# An antibody against Immunity protein 74

We start with an antibody Fv, a heavy and a light variable domain, set against Immunity protein 74 from Bacteroidota.

Target sequence: MKITGTRSYILVEFDYRTIKIAGELTTTPAFYAYINSIKNWEPPYENMEVTNKEIEEIIKKVTEYNNPAFPIYFE

Starting design: VH: EVQLQQSGAELVKPGASVKISCKASGYTYSAYEMNWVKQSRGKSLEWIGYITPDGDEINYNQRFKGKATLTVDKSSSTAYIQLNSLTSEDSAVYYCARTAFLAQLSMAYWGQGTSVTVSS VL: DIVMTQTTSSLSASLGDRVTISCRASQDISKLLNWYQQKPDGTVKLLLYYASYLNSGVPSRFSGSGSGTDYSLTISNLEPEDIATYYCQQGYSDPLTFGGGTKLEIK

Predicted starting complex, target first:
């Protein structure tokens, strides 16, 4: 699983698709990802919505990523 | 592998402008911040600012506002810095450097540098 | 602006030595402190981030420590490839700022 990002969002590779999740970087440091920003997959799959089951799996896998230098929390 | 390839050295006269390119390769779809850094001969590194790959976020070190303009061409994965109204103080090596998200605000990948010489 | 100070501008050491390079921030930066190596040819590489985490591919003879305002980079078992200038950089707030650098020469 590959995660990239800026100070305002992350891109998470999930199987063959990518999801953009908005959030906020703090100086703790931590990235606080906004669950309500998880809507549609990134192109070429932008016409597909992320299901509630898929949201739960994304949160689980990102949380298991566990980088203590830059923890990611969902809000 | 991520690589950043910068355009070649520039020799210019005072008052001119120069535009340096930084082409990113090794990723098909990713998010990062592209930073620009100045190093005058024998001196430390100065952060100029950053721009995101889609151009939506830009921030400048106040010392470089009006001197530097950051842009991107998303279709070619190329970032640019334009330096205006050049003086001898602008003679330096200019680097592009991008973050890796998991080490945010640390610049994990650096271009080879572009030398700019302003000669009177 | 956060001022980063490396009081030692150059040092000379022998192969196999252990050296420590210091970096001080003008305020608490919460370990948001990165270290870079610039080779004589101008090549720049990230060595450490978040004060003490090694970047991918960096040898374990490099280590970092510190908190608050005081940070250090330690290089054990110096090798010829370690001839370089070392810079600290704070990632706490814009504008990002670098220390003045410490040039390492090997006798």
């Amino acid at each position: 699983m590959k995660i990239t990002g800026t100070r305002s969002y992350i891109l998470v590779e999930f199987d063959y698709r990518t999801i953009k999740i908005a959030g906020e970087l703090t100086t703790t440091p931590a990235f606080y990802a906004y669950i309500n920003s998880i809507k549609n997959w990134e192109p070429p799959y932008e016409n597909m919505e992320v299901t509630n089951k898929e949201i739960e799996e994304i949160i689980k896998k990102v949380t298991e990523y566990n980088n203590p230098a830059f923890p990611i929390y969902f809000e | 592998e991520v690589q950043l390839q910068q355009s070649g050295a520039e020799l210019v006269k005072p008052g001119a402008s120069v535009k340096i390119s930084c082409k990113a390769s090794g990723y098909t779809y990713s998010a990062y911040e592209m930073n620009w850094v100045k190093q005058s001969r024998g001196k430390s590194l100065e952060w100029i600012g950053y721009i995101t790959p889609d151009g939506d976020e830009i921030n400048y070190n106040q010392r470089f506002k009006g001197k530097a303009t950051l842009t991107v061409d998303k279709s070619s994965s190329t970032a640019y810095i334009q330096l205006n109204s050049l003086t001898s103080e602008d003679s330096a090596v200019y680097y592009c450097a991008r973050t890796a998200f998991l080490a945010q605000l640390s610049m994990a990948y650096w271009g080879q540098g572009t030398s700019v010489t302003v000669s009177s | 602006d956060i001022v980063m100070t490396q009081t030692t501008s150059s040092l000379s050491a022998s192969l196999g030595d252990r050296v420590t390079i210091s970096c001080r921030a003008s305020q608490d930066i919460s370990k948001l402190l990165n270290w870079y190596q610039q080779k004589p040819d101008g090549t720049v590489k990230l060595l450490l981030y978040y004060a003490s985490y090694l970047n991918s591919g960096v040898p374990s003879r490099f280590s970092g420590s510190g908190s608050g305002t005081d940070y250090s980079l330690t290089i054990s078992n110096l090798e010829p490839e370690d001839i370089a200038t070392y810079y600290c950089q704070q990632g706490y707030s814009d504008p990002l700022t670098f220390g003045g650098g410490t040039k390492l020469e090997i006798k």

The structures and binding effects here are all computed, not measured. Numbering runs sequentially along each chain, without an antibody scheme.

Heavy CDR1 lies along a target strand, where heavy Ala31 hydrogen-bonds to Thr4 and Gly5. Heavy Phe101 meets a hydrophobic patch beside that strand, while heavy Glu33 and light Asp94 form salt bridges with the target's Arg7. The light chain also covers the target loop around Thr27 and Pro29.

Each step mutates the working design, our best so far, and is compared with it.

## The target strand and its hydrophobic patch

Step 1 puts glutamine in place of heavy Tyr27, which grazes target Lys2, and tyrosine in place of heavy Phe101, which rests against target Ile3, Thr4, Gly5, Ile10, Phe31 and Ile72. Predicted binding is about the same, so neither is kept. Heavy Gln27 has no lasting contact, and heavy Tyr101 only brushes Ile3 and Gly5. Why so much lost contact costs so little is unclear.

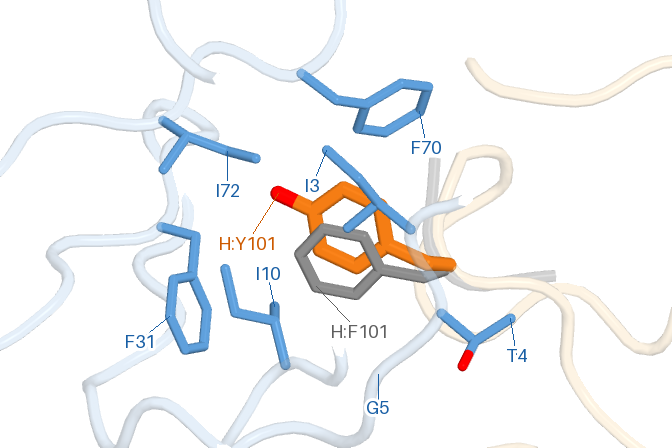
Tyrosine (orange) in place of heavy Phe101 (gray), with target residues including Ile3, Ile10, Phe31 and Ile72 in blue. In every panel, a dashed line is a polar contact in that particular model; the text follows the consensus of the predictions, so the two can differ.

Next come leucine in place of heavy Tyr32, which skims target Gly5 and Thr6, and lysine in place of heavy Ala103, which has no regular contact. This pair is predicted to bind more weakly. The leucine settles against target Thr4 and the lysine finds no partner, leaving the loss unexplained.

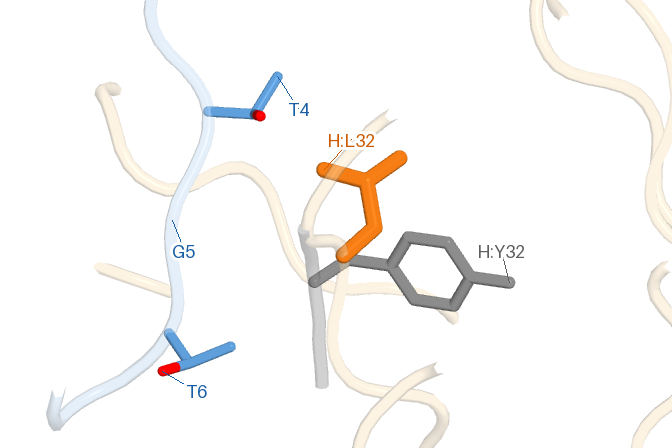
Leucine in place of heavy Tyr32, beside target Thr4, Gly5 and Thr6.

Step 3 tests leucine in place of heavy Tyr32 alone, at that same light contact. Again the prediction is weaker binding, so the leucine suffices for a loss. It merely brushes the strand, while heavy Tyr29 loses its packing with target Thr18 and Glu42, and heavy Ala31 with Thr4. Perhaps leucine unsettles its own loop.

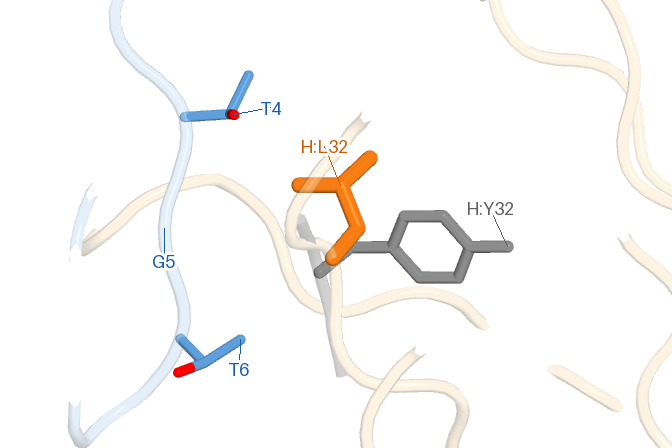
The lone mutation to leucine at heavy Tyr32, near target Thr4, Gly5 and Thr6.

## The Thr27 loop and the CDR3 loops

In step 4 we have asparagine in place of light Ser30, which just reaches target Thr27. The variant is predicted to bind more tightly and becomes the working design. Asparagine hydrogen-bonds to the backbone of target Thr27 and Thr28, probably because its longer amide side chain spans a gap that serine cannot.

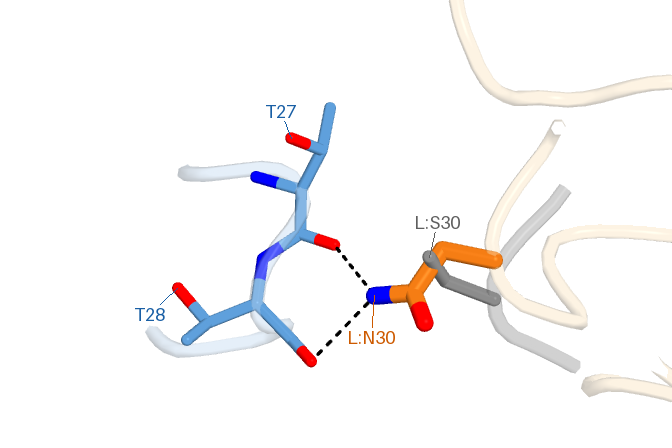
Asparagine in place of light Ser30, with target Thr27 and Thr28.

What about isoleucine in place of heavy Gln104, which lies against target Pro29 and Phe70? Predicted binding hardly moves, and glutamine stays. Isoleucine keeps both contacts and adds target Leu25, so extra hydrophobic contact need not bring a gain.

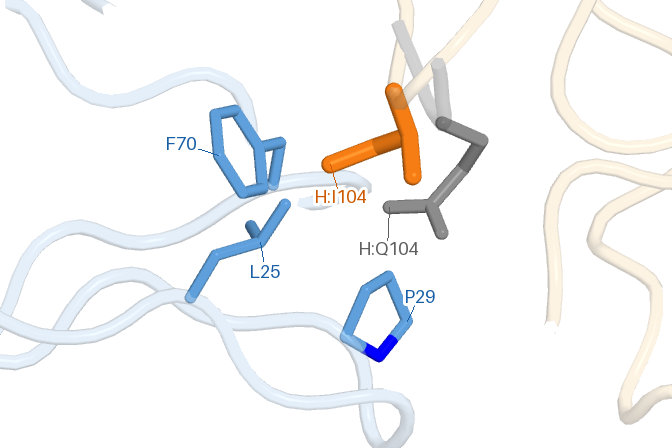
Isoleucine in place of heavy Gln104, among target Leu25, Pro29 and Phe70.

Step 6 combines serine in place of heavy Thr52, which touches target Thr6, with glutamine in place of light Tyr49, a framework residue without lasting contact. The prediction is essentially unchanged, and we keep neither. Neither new residue holds onto the target, but heavy Tyr32 now meets target Thr4 and heavy Ala103 meets Phe70, possibly compensating.

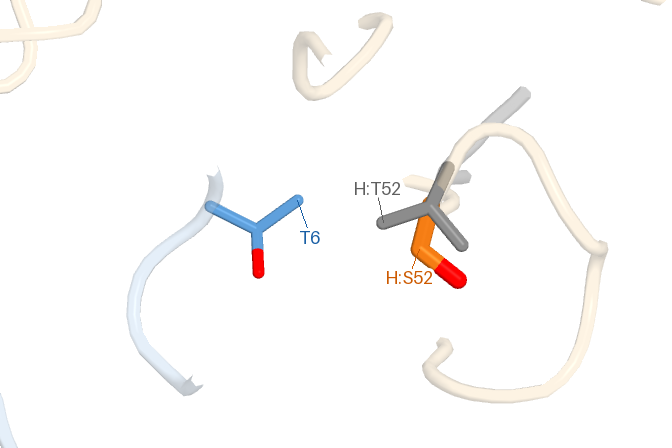
Serine in place of heavy Thr52, near target Thr6.

Within heavy CDR3, step 7 puts serine in place of Ala100, which makes no regular contact, and threonine in place of Leu102, which leans on target Phe70. Together they are predicted to bind more tightly, and both go forward. The serine stays clear of the target, and the threonine only grazes its Ile3 and Asn67. However, heavy Leu105 gains target Thr6 and Leu25, and heavy Ser30 hydrogen-bonds to target Lys2. The loop may sit better, though we cannot credit either mutation alone.

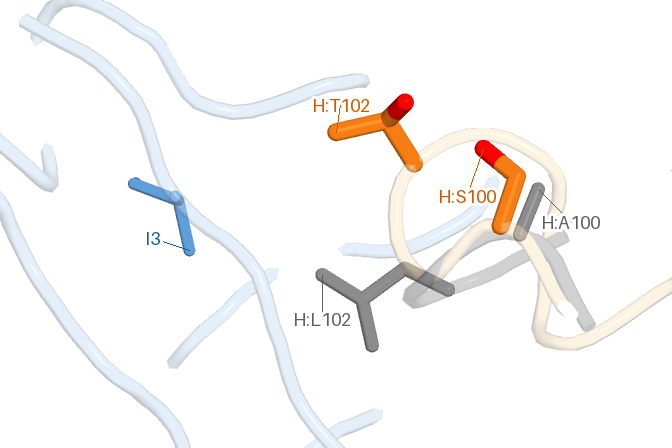
Threonine in place of heavy Leu102 and serine in place of heavy Ala100, near target Ile3, with the old binder laid onto the new pose.

## Arg7 and the neighboring surfaces

Step 8 places phenylalanine at both light Tyr92, which contacts target Thr27, and light Asp94, a salt-bridge partner of target Arg7. Binding is predicted to stay level, so the working design stands. The Thr27 contact survives, and light Phe94 lies against Arg7. An aromatic ring can pair favorably with arginine, which may offset the missing salt bridge.

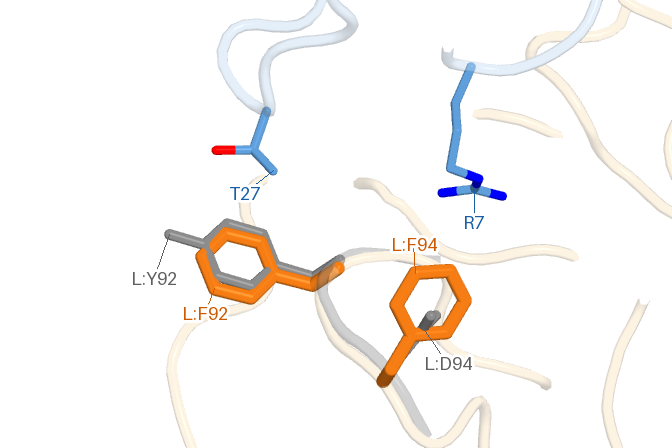
Phenylalanines in place of light Tyr92 and Asp94, with target Thr27 and Arg7.

Now take tryptophan in place of heavy Thr52, beside target Thr6, and glutamate in place of heavy Leu105, which nestles against target Thr6, Arg7 and Leu25. This design is predicted to bind far more weakly, and its placement is too uncertain to read contacts. Crowding by tryptophan or burial of the new charge could be responsible.

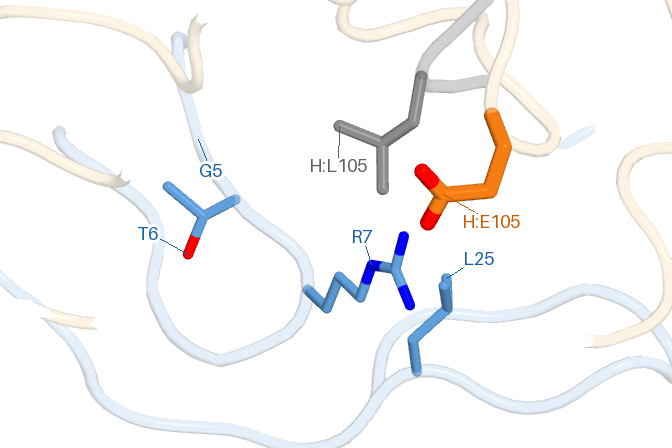
Glutamate in place of heavy Leu105, laid onto the earlier design's pose near target Gly5, Thr6, Arg7 and Leu25.

Step 10 brings phenylalanine in place of heavy Tyr32, at the edge of target Gly5 and Thr6, and lysine in place of light Leu32, which covers target Thr27 and Pro29. Weaker binding is predicted. Both retain their contacts, and lysine adds a hydrogen bond to the backbone of target Thr26. Yet heavy Tyr29 lets go of target Leu11 and Glu42, which may outweigh that bond.

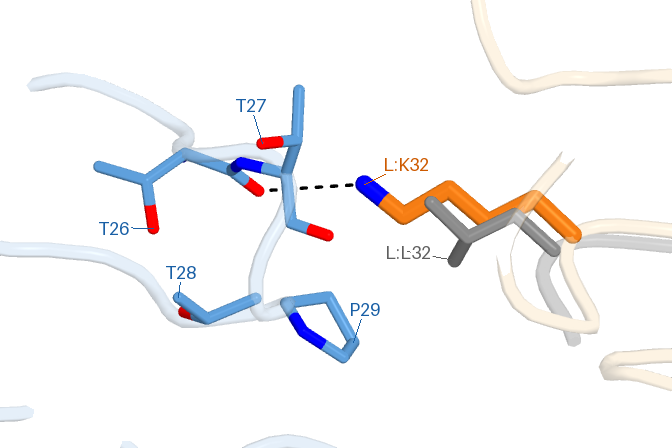
Lysine in place of light Leu32, along target Thr26 to Pro29.

Step 11 revisits both leucines: alanine in place of heavy Leu105, against target Thr6, Arg7 and Leu25, and tyrosine in place of light Leu32, against target Thr27 and Pro29. The pair is predicted to bind much more weakly, with no reliable placement. Alanine may leave a hollow, and tyrosine may crowd the target loop.

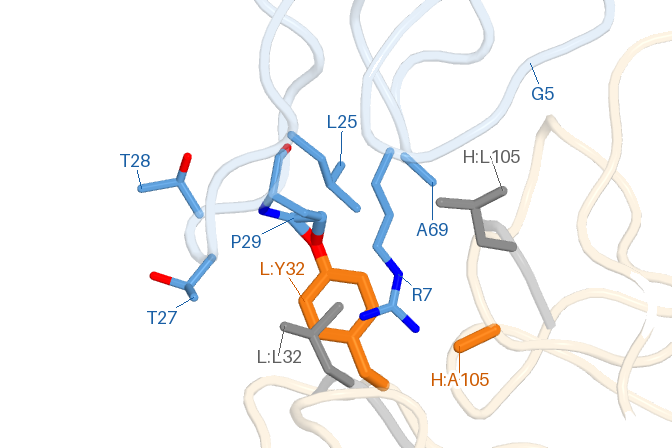
Tyrosine in place of light Leu32 and alanine in place of heavy Leu105, with target Arg7, Leu25, Thr27 and Pro29.

We then try valine in place of heavy Phe101, whose hydrophobic patch now includes target Phe70, and proline in place of light Tyr92, next to target Thr27. The result is predicted to bind more weakly. Proline still touches Thr27, but valine meets target Gly5, Thr6, Leu25 and Phe70, missing Ile3, Ile10, Phe31 and Ile72. It is probably too short to fill the patch. Heavy Tyr29 also loses target Leu11 and Glu42.

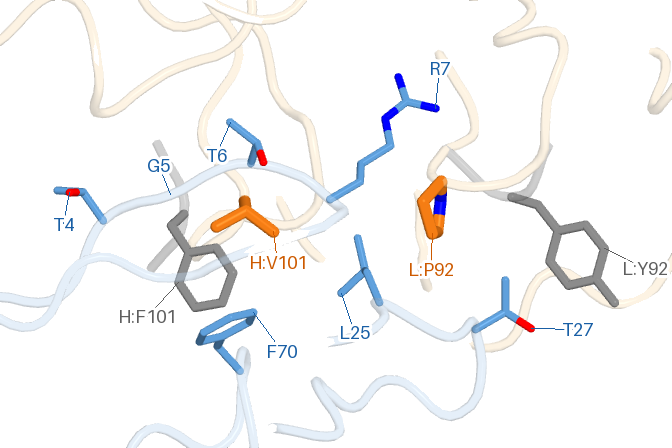
Valine in place of heavy Phe101 and proline in place of light Tyr92, with target Gly5, Thr6, Leu25, Thr27 and Phe70.

Step 13 puts tyrosine in place of both heavy Glu33 and heavy Thr52. Each touches target Thr6, and the glutamate also holds target Arg7 through a salt bridge and a hydrogen bond to its backbone. Predicted binding falls sharply, and no dependable arrangement emerges. Losing that charge pair, adding bulky rings, or both could explain it.

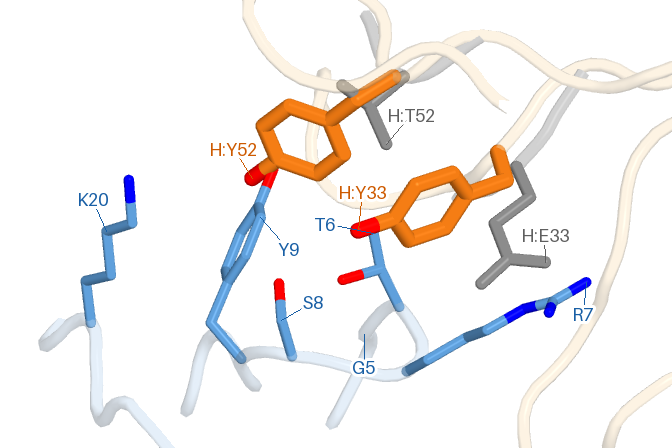
Tyrosines in place of heavy Glu33 and Thr52, laid onto the earlier design's pose around target Thr6, Arg7, Ser8 and Tyr9.

## Around the rim

Step 14 uses alanine in place of heavy Tyr32, which skims target Gly5 and Thr6, and phenylalanine in place of light Tyr49, which grazes target Asn67. The prediction shows no real change, and neither is retained. Alanine still skims the strand, while phenylalanine makes no lasting contact. Heavy Asp54 gains a hydrogen bond to target Tyr9 as heavy Ser30 loses its bond to Lys2. Since alanine is tolerated here, lost size alone seems not to explain leucine's earlier cost.

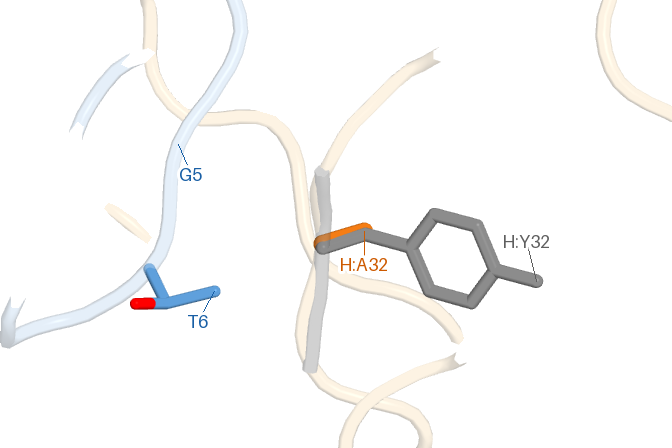
Alanine in place of heavy Tyr32, near target Gly5 and Thr6.

Step 15 introduces asparagine in place of heavy Pro53, which brushes target Tyr9, and leucine in place of heavy Ala103, which has no regular contact. This variant is predicted to bind more tightly, and both mutations join the working design. Neither adds a contact itself, but heavy Asp54 hydrogen-bonds to Tyr9. Removing proline may free the loop, although that bond also appeared in step 14 without a gain, so the cause remains uncertain.

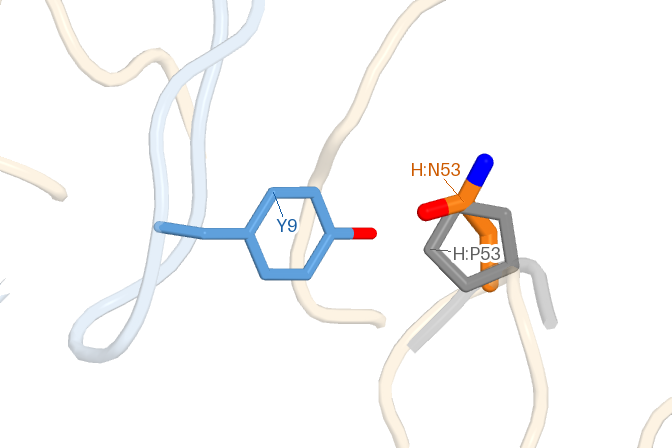
Asparagine in place of heavy Pro53, beside target Tyr9.

In step 16, phenylalanine stands in place of heavy Tyr29, which touches target Thr18 and hydrogen-bonds to Glu42, and of light Leu32, over target Thr27 and Pro29. We get weaker predicted binding. Without a hydroxyl, heavy Phe29 loses the bond and only grazes the target. Light Phe32 keeps its contacts, but heavy Gln104 loses target Pro29 and light Asn30 its bond to Thr28. Either mutation could contribute.

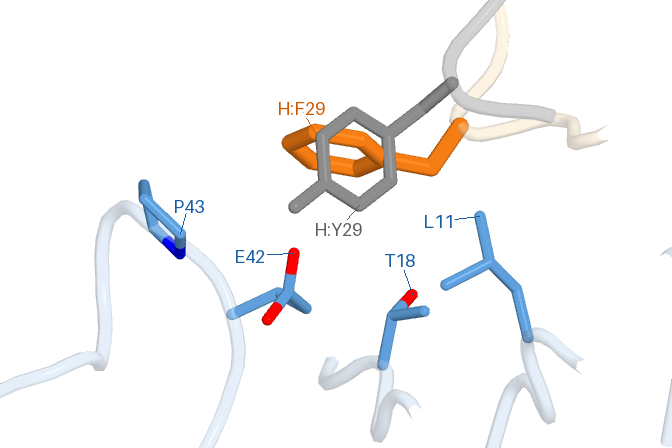
Phenylalanine in place of heavy Tyr29, with target Leu11, Thr18, Glu42 and Pro43.

Step 17 puts aspartate in place of heavy Ser30, against target Thr4, and glutamate in place of heavy Phe101, in the hydrophobic patch. The design is predicted to bind more weakly. Aspartate keeps Thr4 and forms a salt bridge with target Lys2, but glutamate retains only Thr4. A carboxylate probably suits this oily surface poorly.

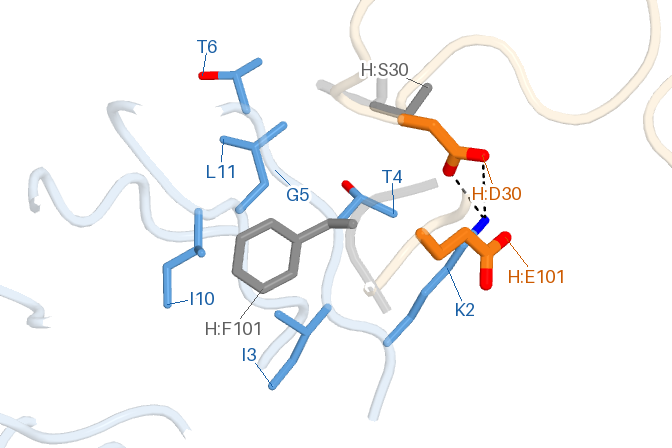
Glutamate in place of heavy Phe101 and aspartate in place of heavy Ser30, with target Lys2, Ile3, Thr4 and Ile10.

Step 18 pairs alanine in place of heavy Ser30, against target Thr4, with tyrosine in place of light Leu32, against target Thr27 and Pro29. Predicted binding weakens. Both keep those contacts, and tyrosine hydrogen-bonds to the backbone of target Thr26. As in step 16, though, heavy Gln104 loses Pro29 and light Asn30 its bond to Thr28, suggesting that a ring here displaces its neighbors.

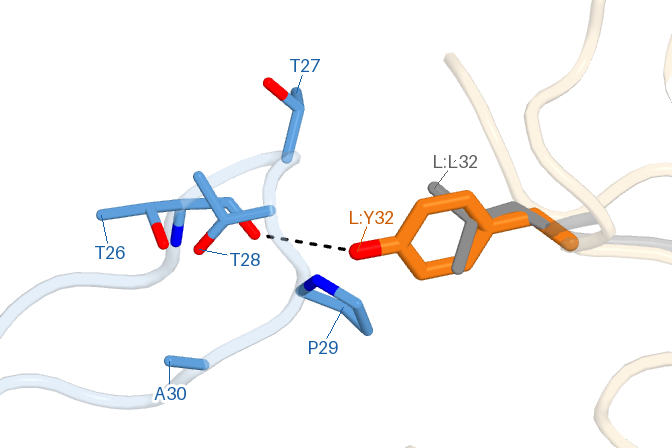
Tyrosine in place of light Leu32, along target Thr26 to Ala30.

## What this target wants

The best design comes from step 15 and is predicted to bind far more tightly than the start, with a confidently modelled interface. It carries light Asn30 and heavy Asn53, Ser100, Thr102 and Leu103.

Final design: VH: EVQLQQSGAELVKPGASVKISCKASGYTYSAYEMNWVKQSRGKSLEWIGYITNDGDEINYNQRFKGKATLTVDKSSSTAYIQLNSLTSEDSAVYYCARTSFTLQLSMAYWGQGTSVTVSS VL: DIVMTQTTSSLSASLGDRVTISCRASQDINKLLNWYQQKPDGTVKLLLYYASYLNSGVPSRFSGSGSGTDYSLTISNLEPEDIATYYCQQGYSDPLTFGGGTKLEIK

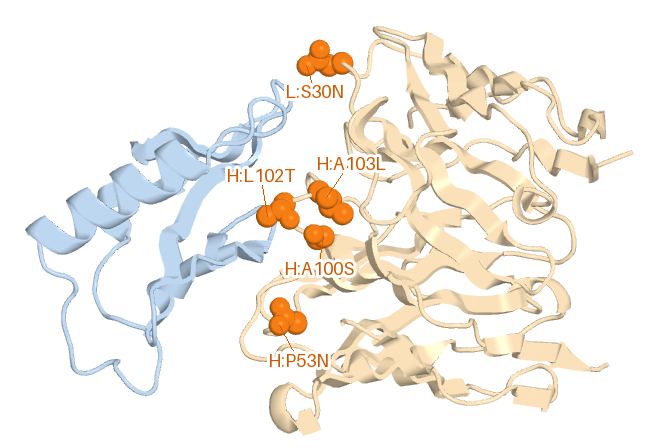
The final complex, with the target pale blue, the binder pale orange and side chains that differ from the start as orange spheres.

The predictions favor an aromatic ring at heavy 101 for the hydrophobic patch, leucine at heavy 105 against target Thr6, Arg7 and Leu25, and glutamate at heavy 33 for Arg7. Heavy Ala31 holds the target strand through its backbone, and heavy Tyr29 offers a hydroxyl to target Glu42. At the target's Thr27 loop, they favor an amide at light 30, the only gain traced to a single mutation, with leucine beside it at light 32. They also favor keeping the paired mutations in heavy CDR2 and CDR3, which seem to act indirectly.

They argue against leucine at heavy 32. With less certainty, because these mutations came in pairs, they disfavor large rings at heavy 52, rings or lysine at light 32, and small or acidic side chains at heavy 101 and 105.